# Reading an antibody interface on beta-galactosidase

A histidine at the end of a helix is the landmark of this site on beta-galactosidase. Its ring can both pack and form hydrogen bonds, and its neighbours mix hydrophobic side chains with acidic ones. The binder is an antibody Fv, made of heavy and light variable domains.

Target sequence, which may be only part of the protein: MAKMSAKEMSLRAIELYYEGKHDELETILDALRERAPKTHRRTVEHLDSIIHDNAMLDVIGEIELW

Starting design: VH: QVQLQESGPGLVKPSETLSLTCTVSGGSMGSVLHSWGWIRQPPGKGLEWIGSISSYGYTYYNPSLKSRVTISVDTSKNQFSLKMNSMTAADTAVYYCARITLAPPTSRFQRPRLYFAYWGQGTLVTVSS VL: QSALTQPPSVSGAPGQRVAISCTGSSANIGAGYDVHWYQQLPRTAPKLLIYGNSKRASGVPDRFSGSQSGTSASLVITGLQPEDEADYFCQSYDSSLRAKVFGTGTKVTVL

Modelled complex:
Amino acid sequence: MAKMSAKEMSLRAIELYYEGKHDELETILDALRERAPKTHRRTVEHLDSIIHDNAMLDVIGEIELW
Amino acid sequence: QVQLQESGPGLVKPSETLSLTCTVSGGSMGSVLHSWGWIRQPPGKGLEWIGSISSYGYTYYNPSLKSRVTISVDTSKNQFSLKMNSMTAADTAVYYCARITLAPPTSRFQRPRLYFAYWGQGTLVTVSS
Amino acid sequence: QSALTQPPSVSGAPGQRVAISCTGSSANIGAGYDVHWYQQLPRTAPKLLIYGNSKRASGVPDRFSGSQSGTSASLVITGLQPEDEADYFCQSYDSSLRAKVFGTGTKVTVL
């Protein structure tokens, strides 16, 4: 967790979701919320889209542009 | 254990708006892995998903009802709510609130695994003159 | 037609095996969406029984089992008990309807 950028934390969150590591996902989202609230909100919006709208995996490519 | 309880009027006049609240106890509403849903069941009939709201306020509605449904969440009160406009006799049903839970995927290509983990006891809403 | 179809009723004597089908389509079960099962005892709320096609919820006896193949799913009750008399609903997601969908429901009667 130390030394990761907000962007790297967002990409790690998406990865943790697909790996099924829900405890680690919650931990990194909590850290992201404290460190970079706007990035946290965007990350959660993308996770909600993946979970509820069956969004394609383009989310990682979009975060790379942040 | 997480418990859910519906509250609101049991009688609504035709054309008026139904307003229900679900109070969540025994747990928080803050996880991205949970969402909060409304389901209804006409007497003696099957179940219909009305819609849901994520802990962060994003709403997902049954397209058959979307034009007249609003779901909202107030995490500081551990509550979420349903408003349904233009009620008719066909809307008479038991209304349930529920927590929707995401199960972890077993492969990276699996569709999201959402299920209604916990249900309220239900509240009968009758639409009658 | 309903997106998930179940037989209206099945019955069995105590100790017997009953099976409840949930017939879907390529838009729901066949598209890879899980099937979940709920038990509704008379005049009560539904209760989660099986999630993720085959995982039993906490406290559910192992005589309940679920499976999925192709566009259909099945709930099997072995060692049928009088307290199993209830309505049973399958549930999935339908991508054509863009909605969570419940099956038509099956009443299990214990003879």
């Amino acid at each position: 967790m130390a030394k990761m950028s907000a962007k790297e934390m967002s990409l790690r969150a998406i990865e943790l979701y697909y790996e099924g590591k829900h405890d680690e996902l919650e931990t990194i989202l909590d850290a992201l919320r404290e460190r970079a609230p706007k990035t946290h909100r965007r990350t959660v919006e993308h996770l909600d889209s993946i979970i509820h709208d069956n969004a394609m995996l383009d989310v990682i490519g979009e975060i790379e542009l942040w | 254990q997480v418990q859910l309880q519906e509250s609101g009027p049991g009688l609504v006049k035709p054309s008026e708006t139904l307003s229900l609240t679900c109070t969540v106890s025994g747990g928080s509403m803050g996880s991205v892995l949970h969402s909060w849903g409304w389901i209804r069941q006409p007497p003696g009939k099957g179940l219909e998903w009305i819609g849901s709201i994520s802990s962060y306020g994003y709403t997902y509605y049954n397209p058959s009802l979307k034009s007249r449904v609003t779901i909202s969440v107030d995490t500081s009160k551990n509550q979420f709510s349903l408003k349904m406009n233009s009620m008719t006799a066909a809307d008479t049903a038991v209304y349930y609130c529920a927590r929707i839970t995401l199960a972890p995927p077993t492969s990276r290509f699996q569709r999201p695994r959402l299920y209604f983990a916990y249900w309220g006891q239900g509240t009968l809403v009758t639409v009658s003159s | 037609q309903s997106a998930l179809t179940q037989p209206p009723s099945v019955s069995g004597a105590p100790g017997q095996r009953v099976a409840i089908s949930c017939t879907g389509s390529s838009a729901n079960i066949g598209a890879g969406y899980d099937v979940h099962w709920y038990q509704q005892l008379p005049r009560t709320a539904p209760k989660l029984l099986i999630y993720g096609n085959s995982k039993r919820a906490s406290g559910v006896p192992d005589r309940f089992s679920g499976s999925q193949s192709g566009t259909s799913a099945s709930l099997v009750i072995t060692g049928l008990q009088p307290e199993d008399e209830a309505d049973y609903f399958c549930q999935s997601y339908d991508s054509s309807l863009r909605a969570k969908v419940f099956g038509t429901g099956t009443k299990v009667t214990v003879l």

Every structure and binding change described here is a computational prediction, not an experimental observation. Binder residues carry H: for the heavy chain or L: for the light chain, while target residues have no prefix, so the landmark histidine is simply H52. Numbering runs sequentially along each chain and follows no antibody scheme. Each mutant is made from and compared with the current lead, which is initially the starting design.

## The helical face and its neighbouring loops

Does the H:V32A mutant lose affinity for the target? Yes, affinity is predicted to fall. In CDR-H1, H:V32 rests against the hydrophobic helix residues L29 and L47. The alanine cannot be placed with confidence, so its contacts are uncertain, but a lone methyl group is probably too small to fill the valine's space. Valine stays.

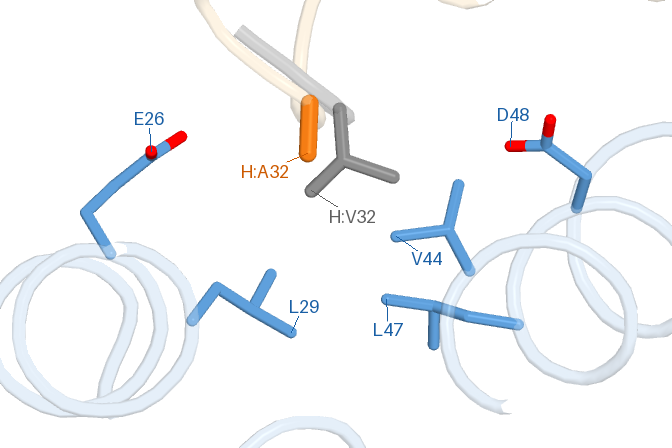
H:V32A is shown with the old side chain in gray, the new one in orange, and target residues including L29 and L47 in blue. Dashes in these pictures mark polar contacts in a single prediction; the text goes by what most predictions agree on, which may be fewer bonds.

Does L:Y33N favour or disfavour binding to the target? It is predicted to do neither. L:Y33, in CDR-L1, hydrogen-bonds to the loop residue N54, which the shorter asparagine only grazes. That bond appears to contribute little here, and the current lead is unchanged.

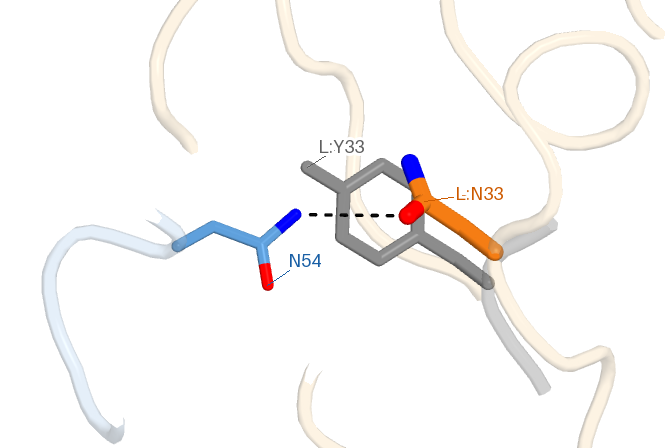
L:Y33N is shown beside target N54.

Would you expect H:Y56S to help this binder engage the target? No, modelled engagement seems unaffected. The CDR-H2 tyrosine lies against H40 and V44, whereas serine hydrogen-bonds to D48. Elsewhere, H:R108 gains contact with Y18 and H:P112 with N54. These gains may offset the missing ring, but the mutation is not kept.

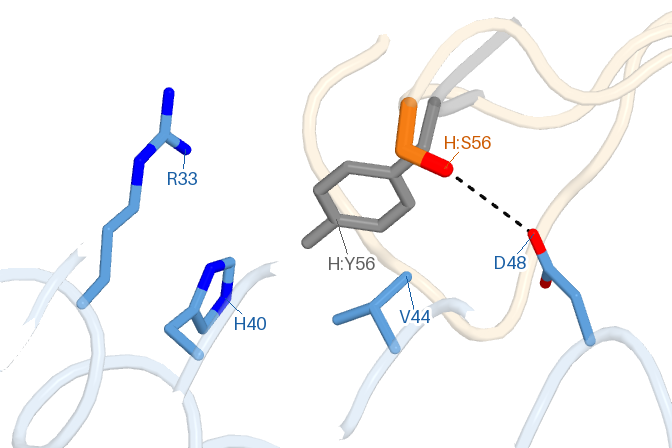
H:Y56S is shown with target R33, H40, V44 and D48.

Does the H:Y60L mutant lose affinity? No, predicted affinity is preserved. H:Y60, also in CDR-H2, touches H52 and D53, and leucine retains only H52. H:Y58 also stops packing against E45, and H:P104 against G20. These contacts seem dispensable, and the current lead stands.

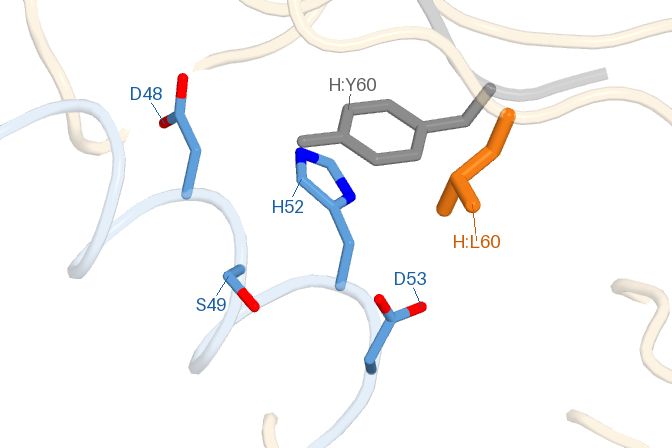
H:Y60L is shown with target D48, S49, H52 and D53.

Is H:Y56L favourable or unfavourable for binding? It is neither, according to the prediction. Leucine keeps the tyrosine's contact with V44 and trades H40 for E45 and D48. Meanwhile H:V32 shifts from L29 to V44, and H:Y58 comes away from D48. Position H:56 does not appear to need a ring, though nothing is gained and tyrosine remains.

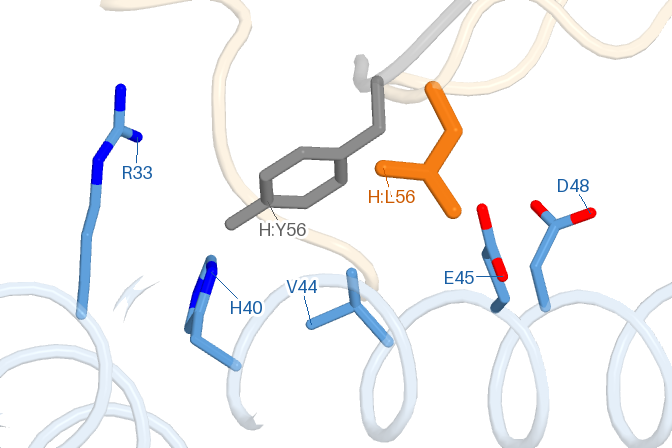
H:Y56L is shown with target residues including H40, V44, E45 and D48.

Should H:P104S help the binder engage the target? No, engagement is predicted to stay about the same. This CDR-H3 proline sits against G20 and H22, while serine hydrogen-bonds to the G20 backbone and to H22. H:R108 picks up Y18, but packing is lost between H:L33 and E26, H:L102 and H22, and H:P105 and G20. Polar gains plausibly balance packing losses, and proline is retained.

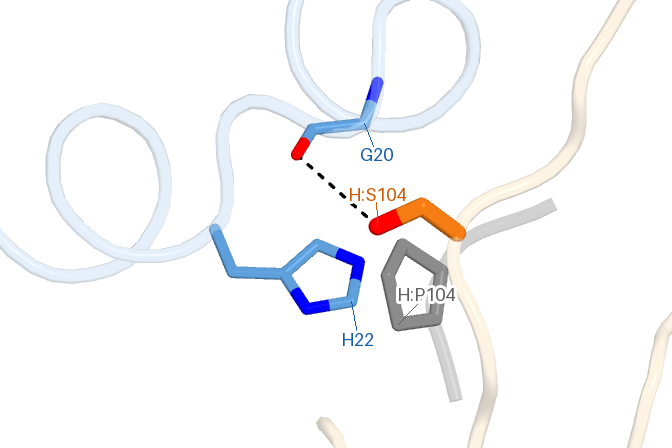
H:P104S is shown with target G20 and H22.

## Around I51 and H52

Does the H:Y60S mutant lose affinity for the target? No, it is predicted to gain affinity. Serine gives up the tyrosine's packing against H52 and D53 and only brushes H52. Nearby H:Y58 now settles against H52 and no longer leans on E45. A small residue may leave room for that rearrangement, which does not appear with the bulkier leucine. This mutant becomes the current lead.

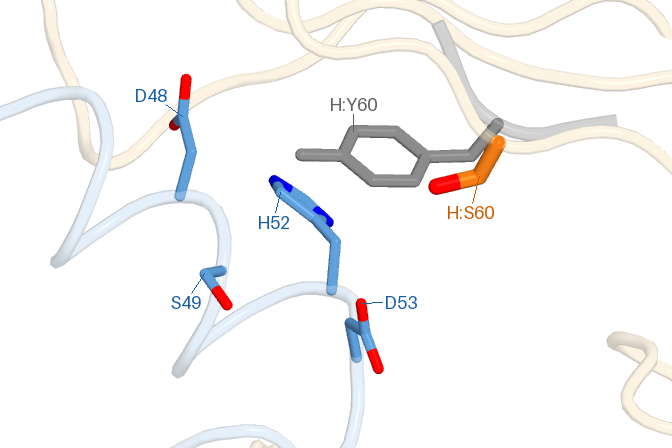
H:Y60S is shown with target D48, S49, H52 and D53.

Does H:L102V favour or disfavour binding? It favours binding in the model. The CDR-H3 leucine contacts Y17, H22 and I51, and the shorter valine keeps Y17 and I51. Hydrogen bonds to H52 appear from H:S35 and from the backbones of H:V32 and H:H34, while H:Y56 loses H40 and H:P105 loses G20. A more compact hydrophobic side chain may let the heavy-chain loops seat differently on the target. H:L102V joins H:Y60S in the current lead.

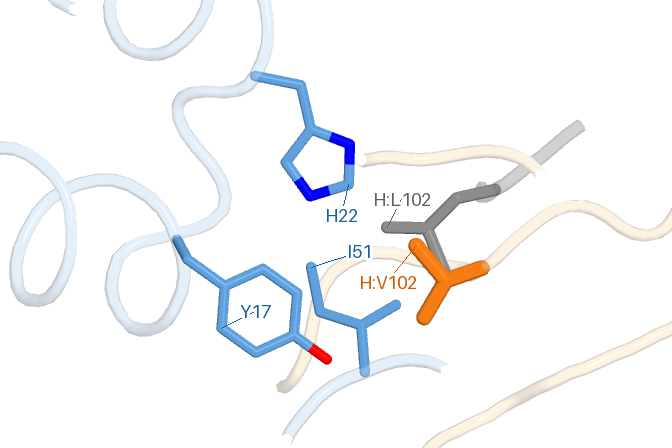
H:L102V is shown with target Y17, H22 and I51.

Would you expect the reversal H:S60Y to help engagement? No, computed engagement seems unaffected. The serine now has no lasting contact with the target, whereas tyrosine hydrogen-bonds to D48 and lies against H52. H:Y58 gains packing and a hydrogen bond with E45, but the CDR-H1 bonds to H52 disappear. The two arrangements seem comparable, which suggests that serine's earlier advantage depends on the surrounding sequence. Serine stays.

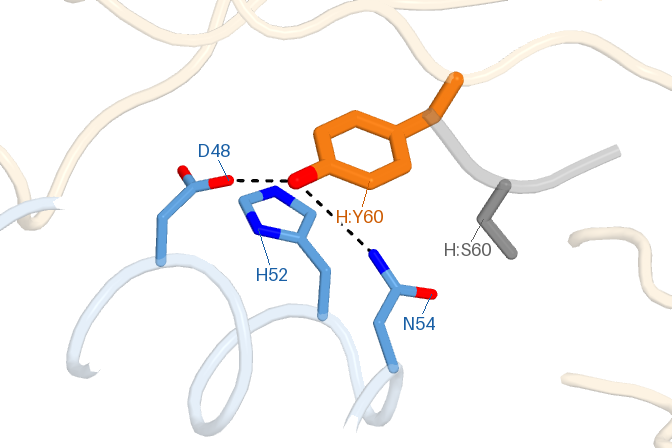
H:S60Y is shown with target D48, H52 and N54.

## CDR-H3 and the target's tyrosine pair

Does H:P105K cost the binder affinity? No, predicted affinity rises. Proline in the current lead contacts Y17 and Y18, and so does lysine. Elsewhere H:V32 gains V44, while H:V102 loses Y17 and H:R111 loses L57. Lysine's long, positively charged side chain can suit aromatic rings, and removing proline frees the backbone, but the contacts alone do not explain the gain. The mutation is carried into the current lead.

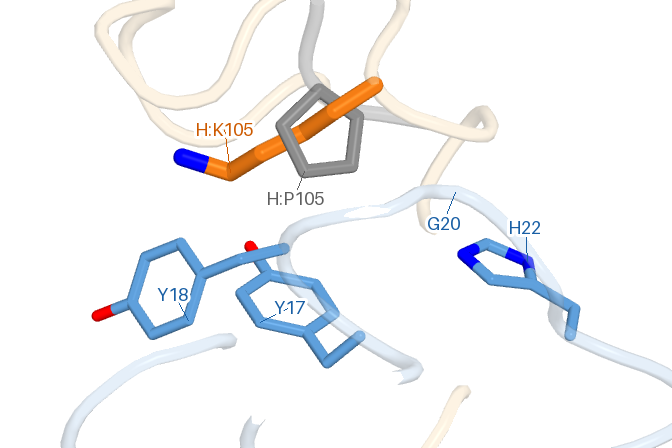
H:P105K is shown with target Y17, Y18, G20 and H22.

Is binding favoured or disfavoured by H:S107G? Neither effect is predicted. This CDR-H3 serine only skims Y18, and glycine makes no persistent contact. There is apparently little to lose at this position, and the mutation is left out.

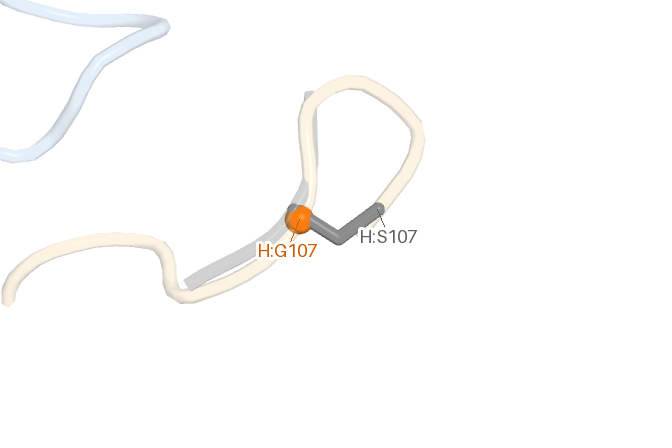
H:S107G is shown with no target residue near enough to draw.

## CDR-H1 and its neighbours along the helices

Would H:S35L help the binder engage the target? No, predicted engagement is much the same. In the current lead, this CDR-H1 serine makes only glancing contact with H52. Leucine packs against the histidine, but H:L114 stops doing so. One leucine seems merely to stand in for another, and serine is kept.

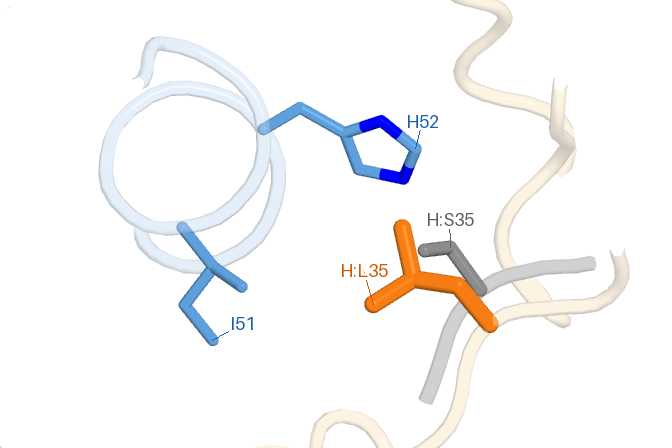
H:S35L is shown with target I51 and H52.

Does the H:H34Y mutant lose affinity? No, affinity is expected to hold. The binder's histidine has no stable target contact in the current lead. Tyrosine hydrogen-bonds to H52 through its backbone, while neighbouring H:L33 loses L25. The new ring finds no partner of its own, which may explain why little changes. The mutation is not adopted.

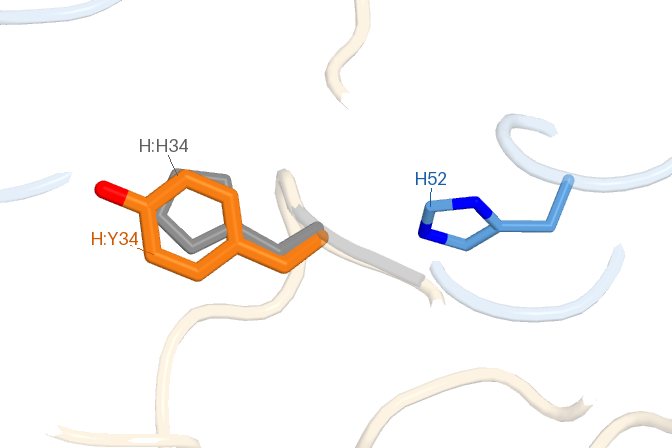
H:H34Y is shown beside target H52.

Does H:Y56F favour or disfavour binding? In the model it does neither. Phenylalanine keeps the tyrosine's contact with V44 and adds both packing and a backbone hydrogen bond with D48. The hydroxyl seems unnecessary, in keeping with the earlier tolerance of serine and leucine. The current lead keeps tyrosine.

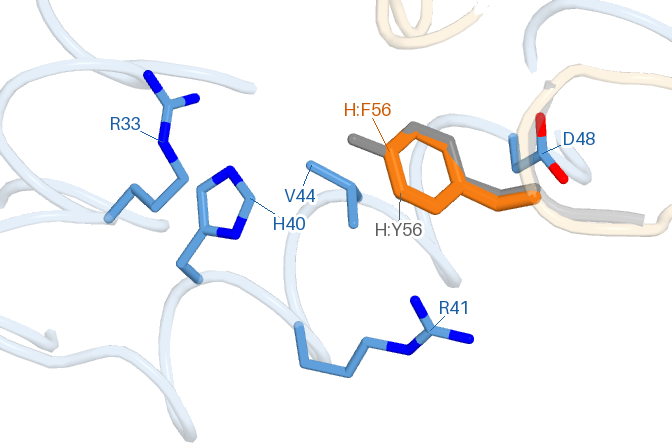
H:Y56F is shown with target residues including H40, V44 and D48.

Would you expect H:L33Y to help this binder engage the target? No, it is predicted to hinder engagement. Both leucine and tyrosine contact H22, L25 and E26, but with tyrosine, H:S31 loses its hydrogen bond to E26 and H:V32 loses V44. The larger ring probably holds its place by displacing its CDR-H1 neighbours. Leucine stays.

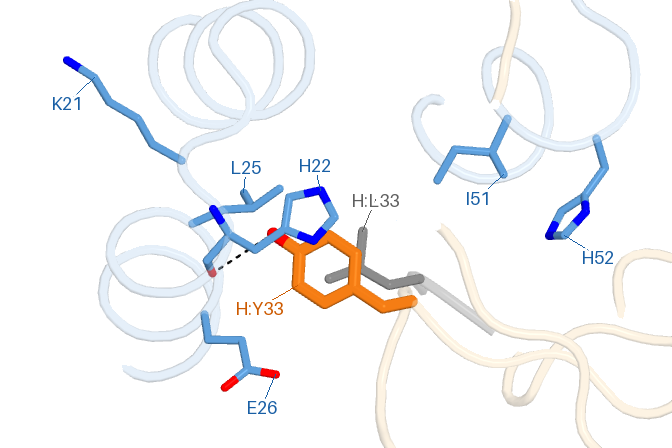
H:L33Y is shown with target residues including H22, L25 and E26.

Does the H:P112A mutant give up affinity? No, computed affinity is preserved. This CDR-H3 proline rests on I51, while alanine only lightly touches Y17, I51 and N54. The proline's packing does not look essential, but replacing it brings no benefit and the current lead is unchanged.

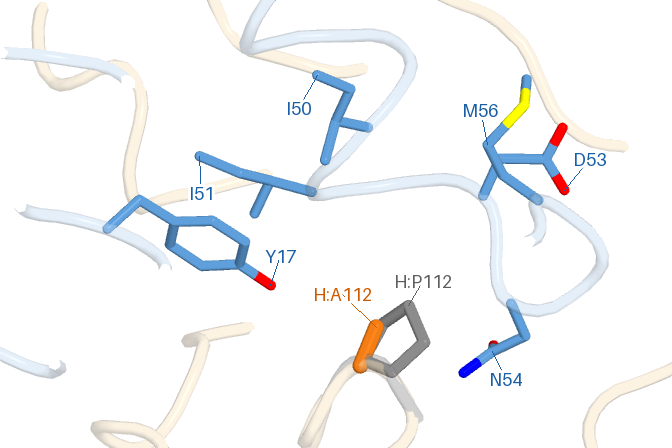
H:P112A is shown with target residues including Y17, I51 and N54.

Does H:V32I work for or against binding? It is predicted to do neither. Valine now contacts V44 and L47, and isoleucine also reaches L29 and D48. Taken with the alanine result, this suggests that the position needs some hydrophobic bulk and that valine already supplies enough. Valine is retained.

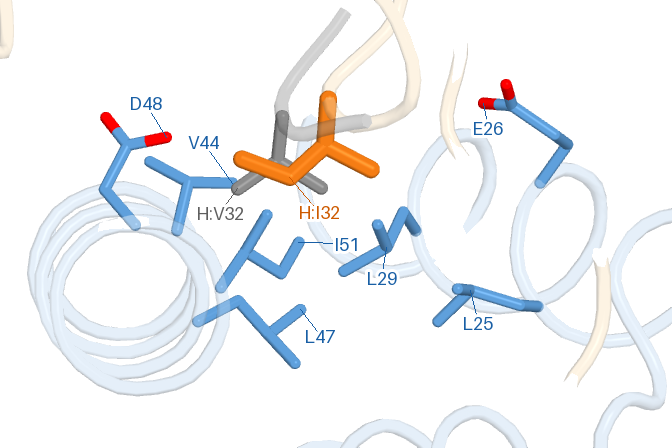
H:V32I is shown with target residues including L29, V44, L47 and D48.

## The whole interface

The best design overall carries H:Y60S, H:L102V and H:P105K. It is predicted to bind far better than the starting design, and its interface is modelled with confidence.

Final design: VH: QVQLQESGPGLVKPSETLSLTCTVSGGSMGSVLHSWGWIRQPPGKGLEWIGSISSYGYTSYNPSLKSRVTISVDTSKNQFSLKMNSMTAADTAVYYCARITVAPKTSRFQRPRLYFAYWGQGTLVTVSS VL: QSALTQPPSVSGAPGQRVAISCTGSSANIGAGYDVHWYQQLPRTAPKLLIYGNSKRASGVPDRFSGSQSGTSASLVITGLQPEDEADYFCQSYDSSLRAKVFGTGTKVTVL

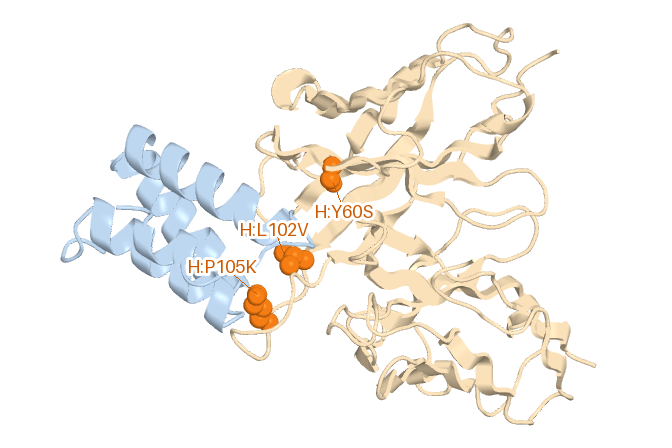
The final complex is shown with the target in pale blue, the binder in pale orange, and the side chains that differ from the start as orange spheres.

The predictions favour an interface carried mainly by the heavy chain. In CDR-H1, they call for a branched hydrophobic residue, valine or isoleucine, at H:32 against V44 and L47. Beside it, leucine at H:33 fits against H22, L25 and E26 while leaving H:S31 able to hydrogen-bond to E26.

In CDR-H3, they prefer compact valine to leucine at H:102, where it finally sits against H22 and I51, and lysine to proline at H:105, against Y17 and Y18. In CDR-H2, H:S54 hydrogen-bonds to D48, and the ring of H:Y58 covers D48, H52 and D53. A small serine at H:60 suits this arrangement, although tyrosine does about as well once H:V102 is present.

Position H:56 accepts small polar, aliphatic and aromatic side chains, and the light chain's hydrogen bond to N54 appears dispensable in the starting design. Extra contacts alone do not ensure better predicted binding. What the predictions argue against is a poor size match in CDR-H1: avoid shrinking H:32 to alanine or enlarging H:33 to tyrosine.